User: How can a binder grip a site where hydrophobic side chains lie among many positively charged arginines? The target is a winged helix-turn-helix domain-containing protein, and the design is a 78-residue minibinder.

Target: MKQTRILTSHFARKRTITVREAIDEHRIMSLPRRILDLEDEGFRFERHRKTNKVTGQRYVQYELTHWPGPAETAARAA

Starting binder: QKEKKLLKYIIKGFSEFEPIFKELVKKKGYNDTYIKEFKKYKKEFKKTLKKKDKKEAIKELFDILLNMDFLLEDLISQ

A model of the two together, with the target as the first chain:
């Protein structure tokens, strides 16, 4: 679960992340797994589908839309 | 030193995609297209890991991880 703490620290300063940013900035190689873990904790995300204009590669940008409060976090841990 | 450590992270990260994919296929129902595409990326991942040029291999492995993320998010959106 340390990778989810790295991500919450990331989201404290920037509301969005892509898989490439997760790899390059945090060495998190399985961003979808971590996003699912955070959703289980009560975080919510909007997914923005994008295309790299240079390479044509399609990717997803995740935008944090809801940060769970203490009550939500406590209920999740129970 | 850096390449070896990075490859270990990539391998571990990739290992987390298959359980997510299997759970999603079960939840959304069988779809031959997604199963074939996932198997394709898995085969490419294994082949790329065997390449002698580790710097080039790592670049290709990152692209595979990005494609896997998009595939999973496409399946989630179904």
């Amino acid at each position: 679960m340390k990778q989810t703490r790295i991500l919450t620290s990331h989201f404290a300063r920037k509301r969005t992340i892509t898989v490439r940013e997760a790899i390059d900035e945090h060495r998190i190689m399985s961003l979808p797994r971590r996003i699912l873990d955070l959703e289980d904790e009560g975080f919510r995300f909007e997914r923005h589908r994008k295309t790299n204009k240079v390479t044509g590669q399609r990717y997803v940008q995740y935008e944090l839309t809801h940060w769970p409060g203490p009550a939500e976090t406590a209920a999740r841990a129970a | 030193q850096k390449e070896k450590k990075l490859l270990k992270y990539i391998i571990k990260g990739f290992s987390e995609f298959e359980p997510i994919f299997k759970e999603l296929v079960k939840k959304k129902g069988y779809n031959d297209t997604y199963i074939k595409e996932f198997k394709k990326y898995k085969k490419e991942f294994k082949k790329t890991l065997k390449k002698k040029d580790k710097k080039e291999a790592i670049k290709e492995l990152f692209d595979i991880l990005l494609n896997m993320d998009f595939l999973l998010e496409d399946l989630i959106s179904q």

Model: In principle, it must cover nonpolar surface while leaving the charges paired or in water. This design approaches the site with helices 1 and 3. Every structure and binding verdict here comes from computation, not experiment. Each variant is compared with the parent sequence, meaning the best design so far.

User: Does the binder's F62N variant show enhanced affinity over the parent sequence?

Model: No, predicted affinity is greatly diminished. F62, on helix 3, rests against target R20, I23 and M29, whereas the variant has no reliable placement. A small polar amide probably cannot cover this patch as a ring does. F62 stays.

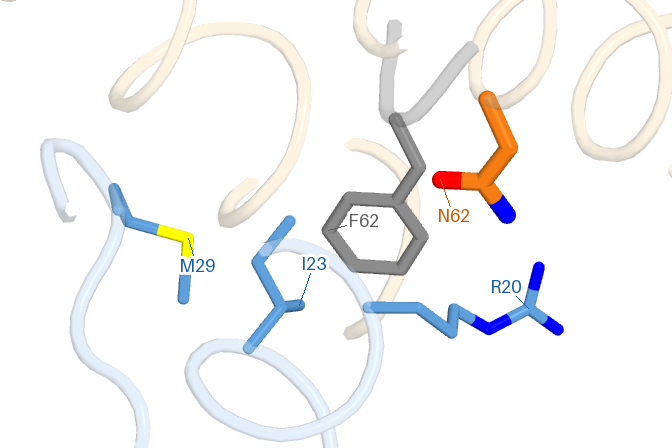
F62N beside target R20, I23 and M29, with the old side chain gray, the new one orange and target residues blue. The close-ups each come from a single predicted structure, whose polar contacts are dashed; only those that persist from model to model count as bonds in the text.

User: Choose one label for Y9M: beneficial, detrimental, or neutral.

Model: Beneficial, as modelled. On helix 1, methionine keeps tyrosine's contacts with target R27 and M29, and binder D69 gains packing against target Y62. The flexible side chain may fit this surface more comfortably. Y9M joins the parent sequence.

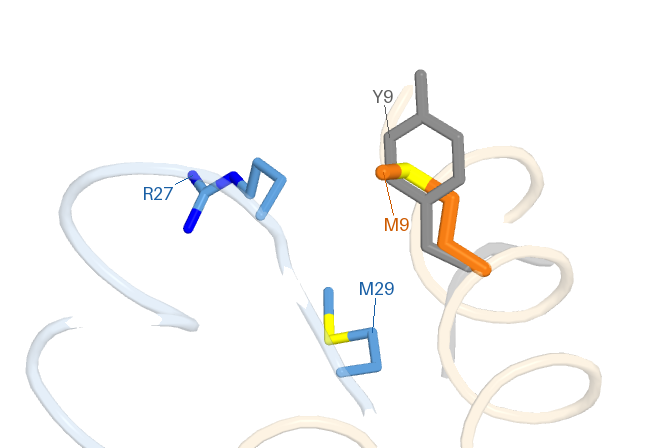
Y9M with target R27 and M29.

User: Comment on whether L6Q with F70H favours or disfavours binding.

Model: It strongly disfavours predicted binding. L6 on helix 1 meets target R27, while F70 on helix 3 lies against target strand residues R49, R58, Y59 and V60. Neither replacement holds a lasting contact, and the binder sits differently. Lost nonpolar packing is a plausible cause, but either edit could be responsible. Both are dropped.

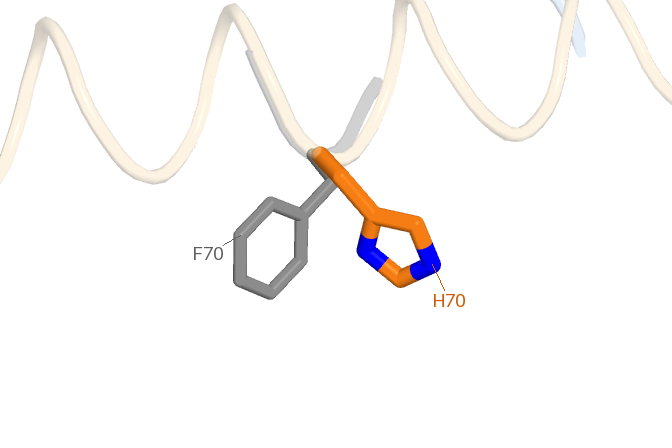
F70H, with the old binder overlaid on the new pose.

User: Tell me plainly whether D69F with F70L helps or harms binding.

Model: It is predicted to harm binding severely. D69 on helix 3 touches target V19, P32 and Y62 and hydrogen-bonds to that tyrosine. With both it and neighbouring F70 replaced, no convincing complex emerges. A ring at position 69 might crowd the site, though its effect is not isolated. Neither edit is kept.

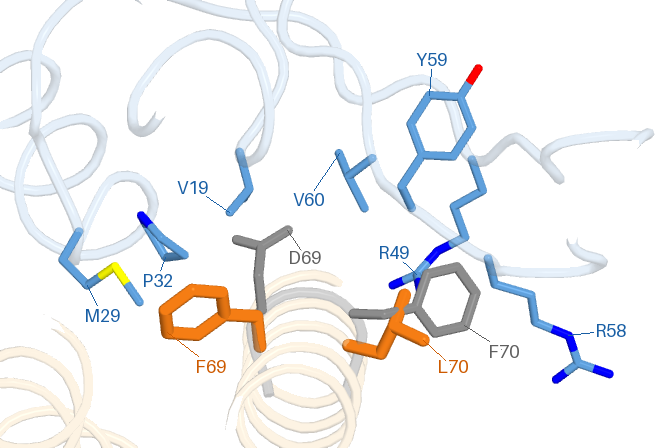
D69F and F70L amid target V19, P32, R49, R58, Y59 and V60.

User: Explain what E16Q with F17M does to binding.

Model: It greatly impairs modelled binding. On helix 1, E16 contacts target S30 and R33 and forms a salt bridge with R34, while F17 leans on target S30 and P32. The variant removes a charge and a ring together and cannot be placed reliably, so their contributions remain unclear. The parent sequence stands.

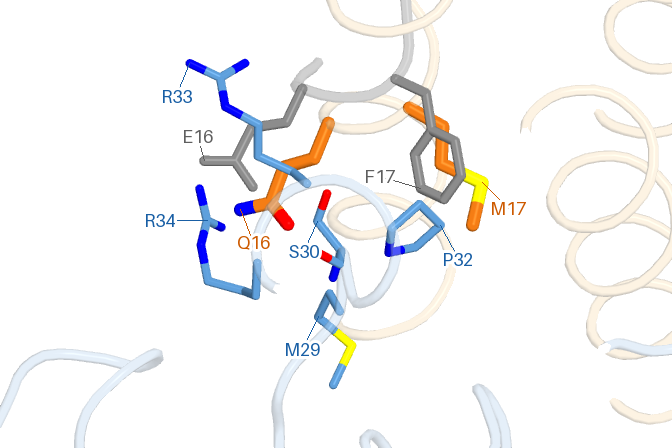
E16Q and F17M near target S30, P32, R33 and R34.

User: Would swapping the parent sequence for the D69T variant improve our hit?

Model: No, it's a lateral change in predicted binding. Threonine still touches target V19 and P32 but gives up the packing and hydrogen bond with target Y62. That suggests neither the charge nor that bond is essential here. D69 remains.

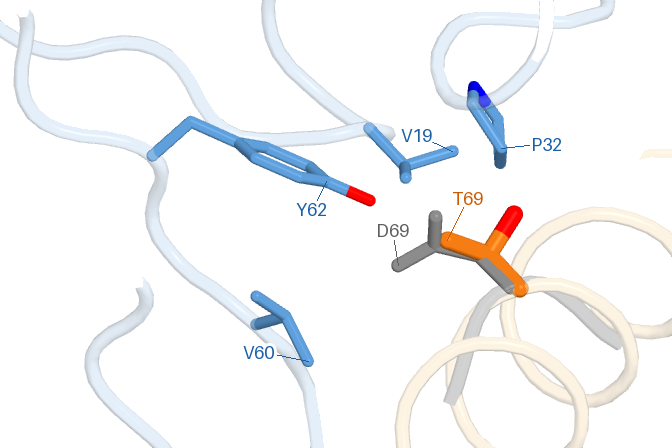
D69T with target V19, P32, V60 and Y62.

User: Does the variant with D63S and L65V show enhanced affinity?

Model: No, computed affinity is sharply diminished. On helix 3, position 63 trades a salt bridge with target R20 for a hydrogen bond to target Q57. L65 contacts target I23 and M29, but the shorter valine only grazes V19. Binder L6, E16 and F62 also lose packing on target R27, R33 and M29, respectively, although E16 gains a hydrogen bond to target S30. The pair seems to loosen the wider interface and is discarded.

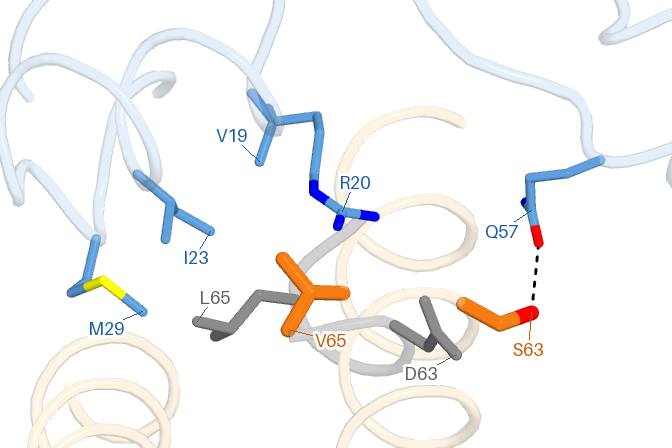
L65V and D63S near target V19, R20, I23, M29 and Q57.

User: Is P19A with F62Y beneficial, detrimental, or neutral?

Model: Beneficial, by prediction. Binder Y62 preserves the ring's contacts with target R20, I23 and M29. Position 19 has no persistent target contact before or after, though replacing proline with alanine may steady helix 1. The contacts do not reveal which edit matters. Both carry forward.

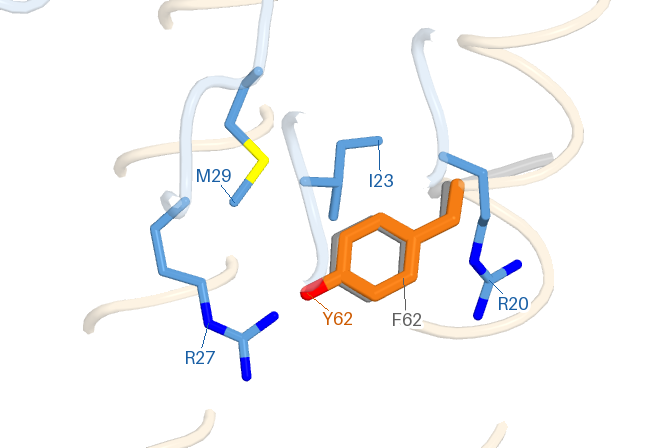
F62Y beside target R20, I23, R27 and M29.

User: Does D32K with K59E favour or disfavour binding?

Model: It favours modelled binding. K59 on helix 3 has no regular target partner, whereas E59 forms a salt bridge with target R20. Position 32, on helix 2, makes no lasting target contact either way. The new charge pair is a plausible explanation, but D32K could contribute too. Both enter the parent sequence.

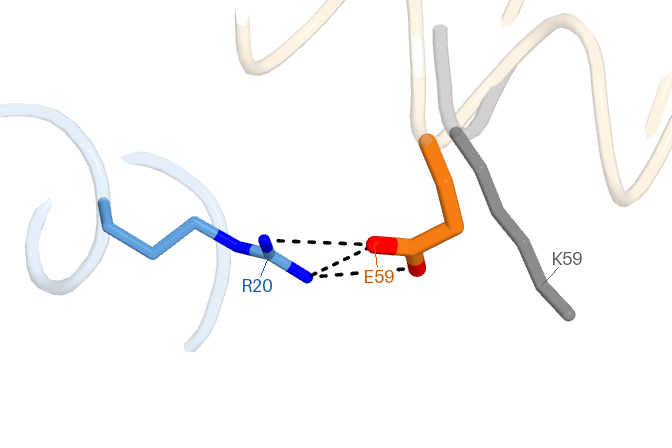
K59E with target R20.

User: Plainly, does F17Y with L72K help or harm?

Model: It harms predicted binding. Y17 keeps the contacts with target S30 and P32. On helix 3, K72 touches target P32 as leucine does and adds a hydrogen bond to target Y62. That bond may not repay the cost of drawing a charge out of water, although F17Y could also be responsible. Neither is retained.

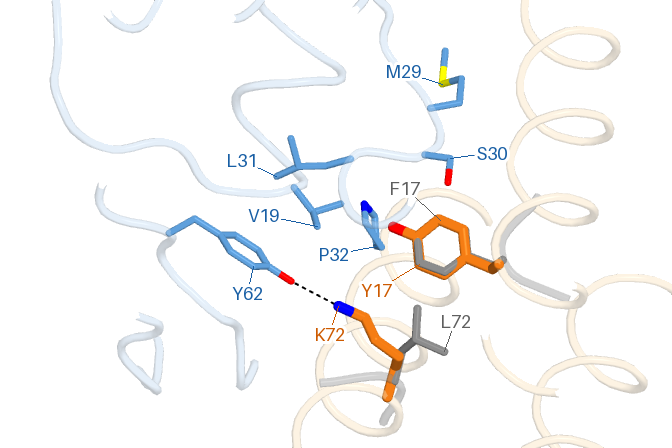
F17Y and L72K near target S30, P32 and Y62.

User: Explain what G13A does to binding.

Model: It leaves expected binding about unchanged. G13 on helix 1 only brushes target M29 and S30, while alanine settles against M29. Binder K12 and F17 gain contacts, but L6 and I10 lose theirs, E16 loses its salt bridge, and binder K5 approaches the like-charged target R27. Gains and losses appear to cancel, and G13 stays.

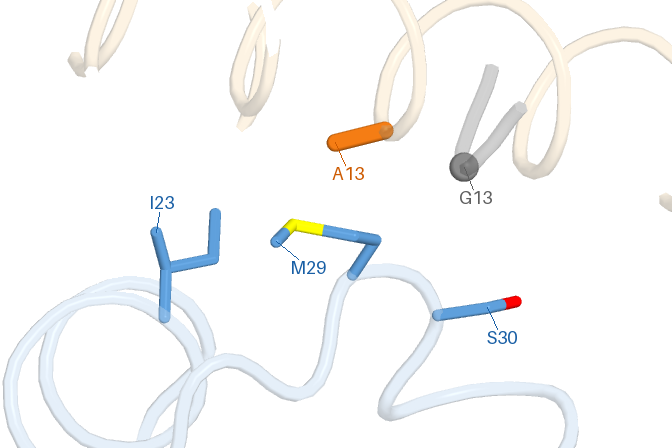
G13A beside target I23, M29 and S30.

User: Would switching to the variant with D69L and F70E improve our hit?

Model: No, a large predicted setback. In the parent sequence, D69 meets target V19, P32 and Y62, and F70 meets target R49, R58 and Y59. The variant has no dependable bound arrangement. Leucine may be too bulky at 69, or glutamate too polar for the packing at 70 despite the nearby arginines. Both edits are dropped.

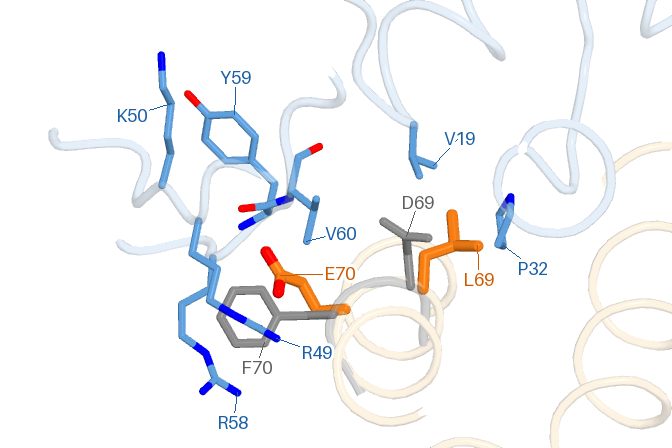
F70E and D69L overlaid on the earlier design's pose, near target V19, P32, R49, R58 and Y59.

User: Does the variant with F17Q and F70I show enhanced affinity?

Model: No, predicted affinity is comparable. Q17 keeps target P32 but loses S30, and I70 keeps target R58 and Y59 but loses R49. Binder L65 gains target M29, while binder L66 leaves target V19. Neither ring seems indispensable in this combination. The parent sequence is unchanged.

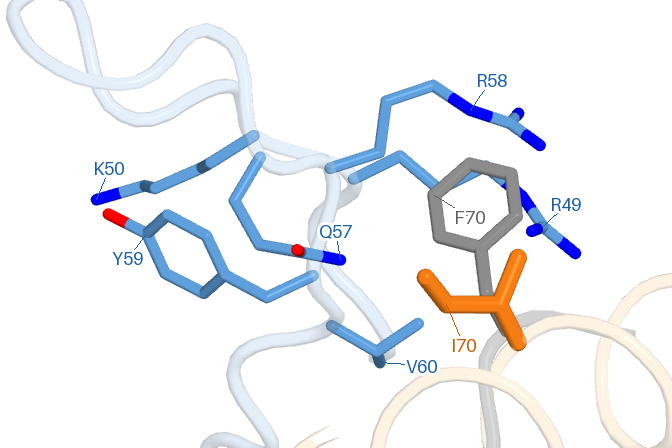
F70I among target R49, R58, Y59 and V60.

User: Choose a label for binder edits F17Q and Y62F: beneficial, detrimental, or neutral.

Model: Neutral, as computed. Q17 again retains only target P32, and binder L65 again picks up target M29. F62 covers target R20, I23 and M29 just as tyrosine does, suggesting that the ring matters more than its hydroxyl. Neither edit carries forward.

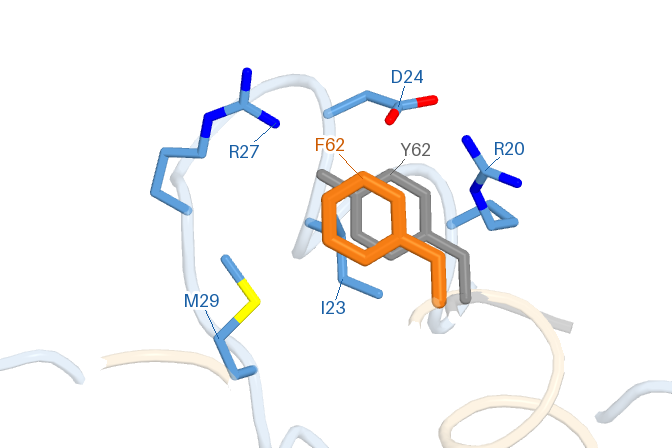
Binder Y62F with target R20, I23, D24, R27 and M29.

User: Comment on whether D63E with L72R favours or disfavours binding.

Model: It disfavours binding in the prediction. D63 now only skims target R20 and Q57, and E63 skims Q57 alone. R72 keeps leucine's contact with target P32 and adds a hydrogen bond to target Y62. The resemblance to L72K suggests that positive charge suits this spot poorly, though neither edit appears alone. The parent sequence stands.

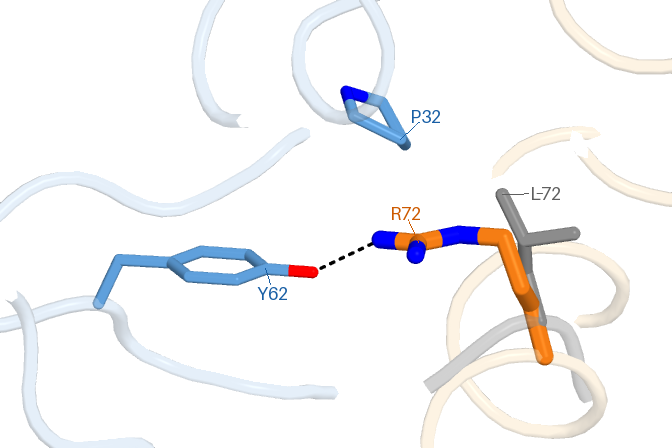
L72R beside target P32 and Y62.

User: Tell me plainly whether E16V helps or harms.

Model: Neither, really, in modelled binding. Valine still contacts target S30 and R33 but cannot form the salt bridge with R34. Binder F17 loses target S30, while binder E23 gains a salt bridge with target R33, which may compensate. E16 is retained.

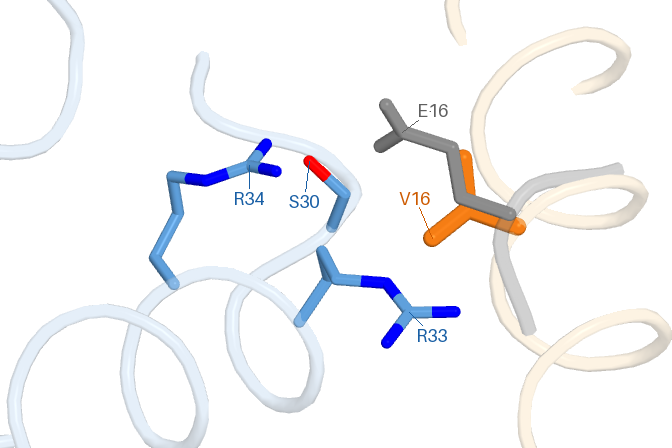
E16V with target S30, R33 and R34.

User: Would adopting I20M with D74V improve our hit?

Model: No, the predicted change is lateral. On helix 1, M20 meets target P32, R33 and L36 as isoleucine does. On helix 3, either residue at 74 scarcely reaches target R49. Binder E16, E23 and D69 gain interactions, perhaps offset as L66 leaves target R20 and E73 loses its hydrogen bonds. Neither edit is adopted.

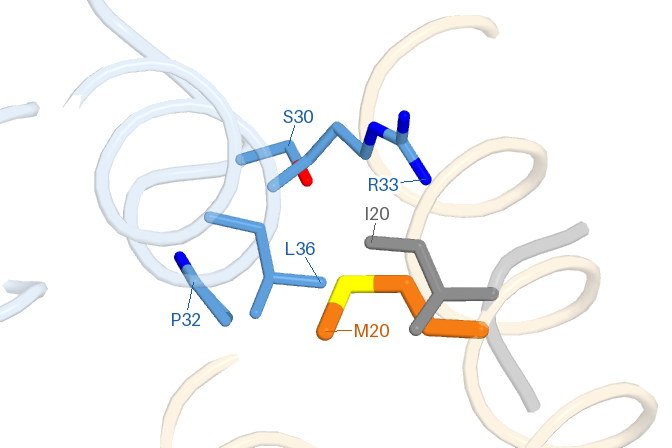
I20M near target S30, P32, R33 and L36.

User: Which design is best overall?

Model: The one carrying Y9M, P19A, D32K, K59E and F62Y. Its predicted binding is far better than the starting design's, and its interface is modelled with confidence.

Final binder: QKEKKLLKMIIKGFSEFEAIFKELVKKKGYNKTYIKEFKKYKKEFKKTLKKKDKKEAIEELYDILLNMDFLLEDLISQ

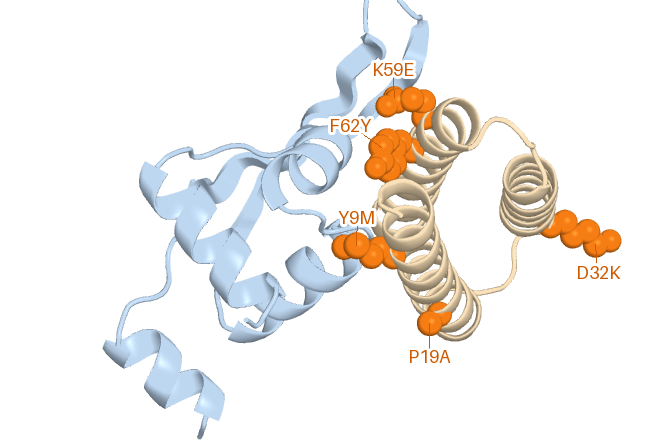
The whole final complex, with the target pale blue, the binder pale orange and side chains that differ from the start as orange spheres.

User: What does this target want from a binder?

Model: The predictions favour nonpolar packing bordered by acidic residues. Around target I23 and M29, that means an aromatic ring at binder position 62 and methionine at 9. Binder E59 and E73 pair with target R20 and R47, although neither contribution is isolated. Binder L66 and N67 also contact target Q57 but go untested.

Against the target's strands, binder position 70 accepts phenylalanine or, alongside F17Q, isoleucine. Around target P32, the predictions favour leucine at binder position 72 and a compact aspartate or threonine at 69. Binder positions 13, 16, 17 and 20 allow some variation, though E16Q with F17M fares badly.

The clearest thing to avoid is a small polar residue such as asparagine at binder position 62. Paired edits also caution against bulk at 69, polar residues at 70, positive charge at 72, and shortening 63 and 65 together. Overall, the predictions favour preserving nonpolar coverage over trading it for an extra hydrogen bond.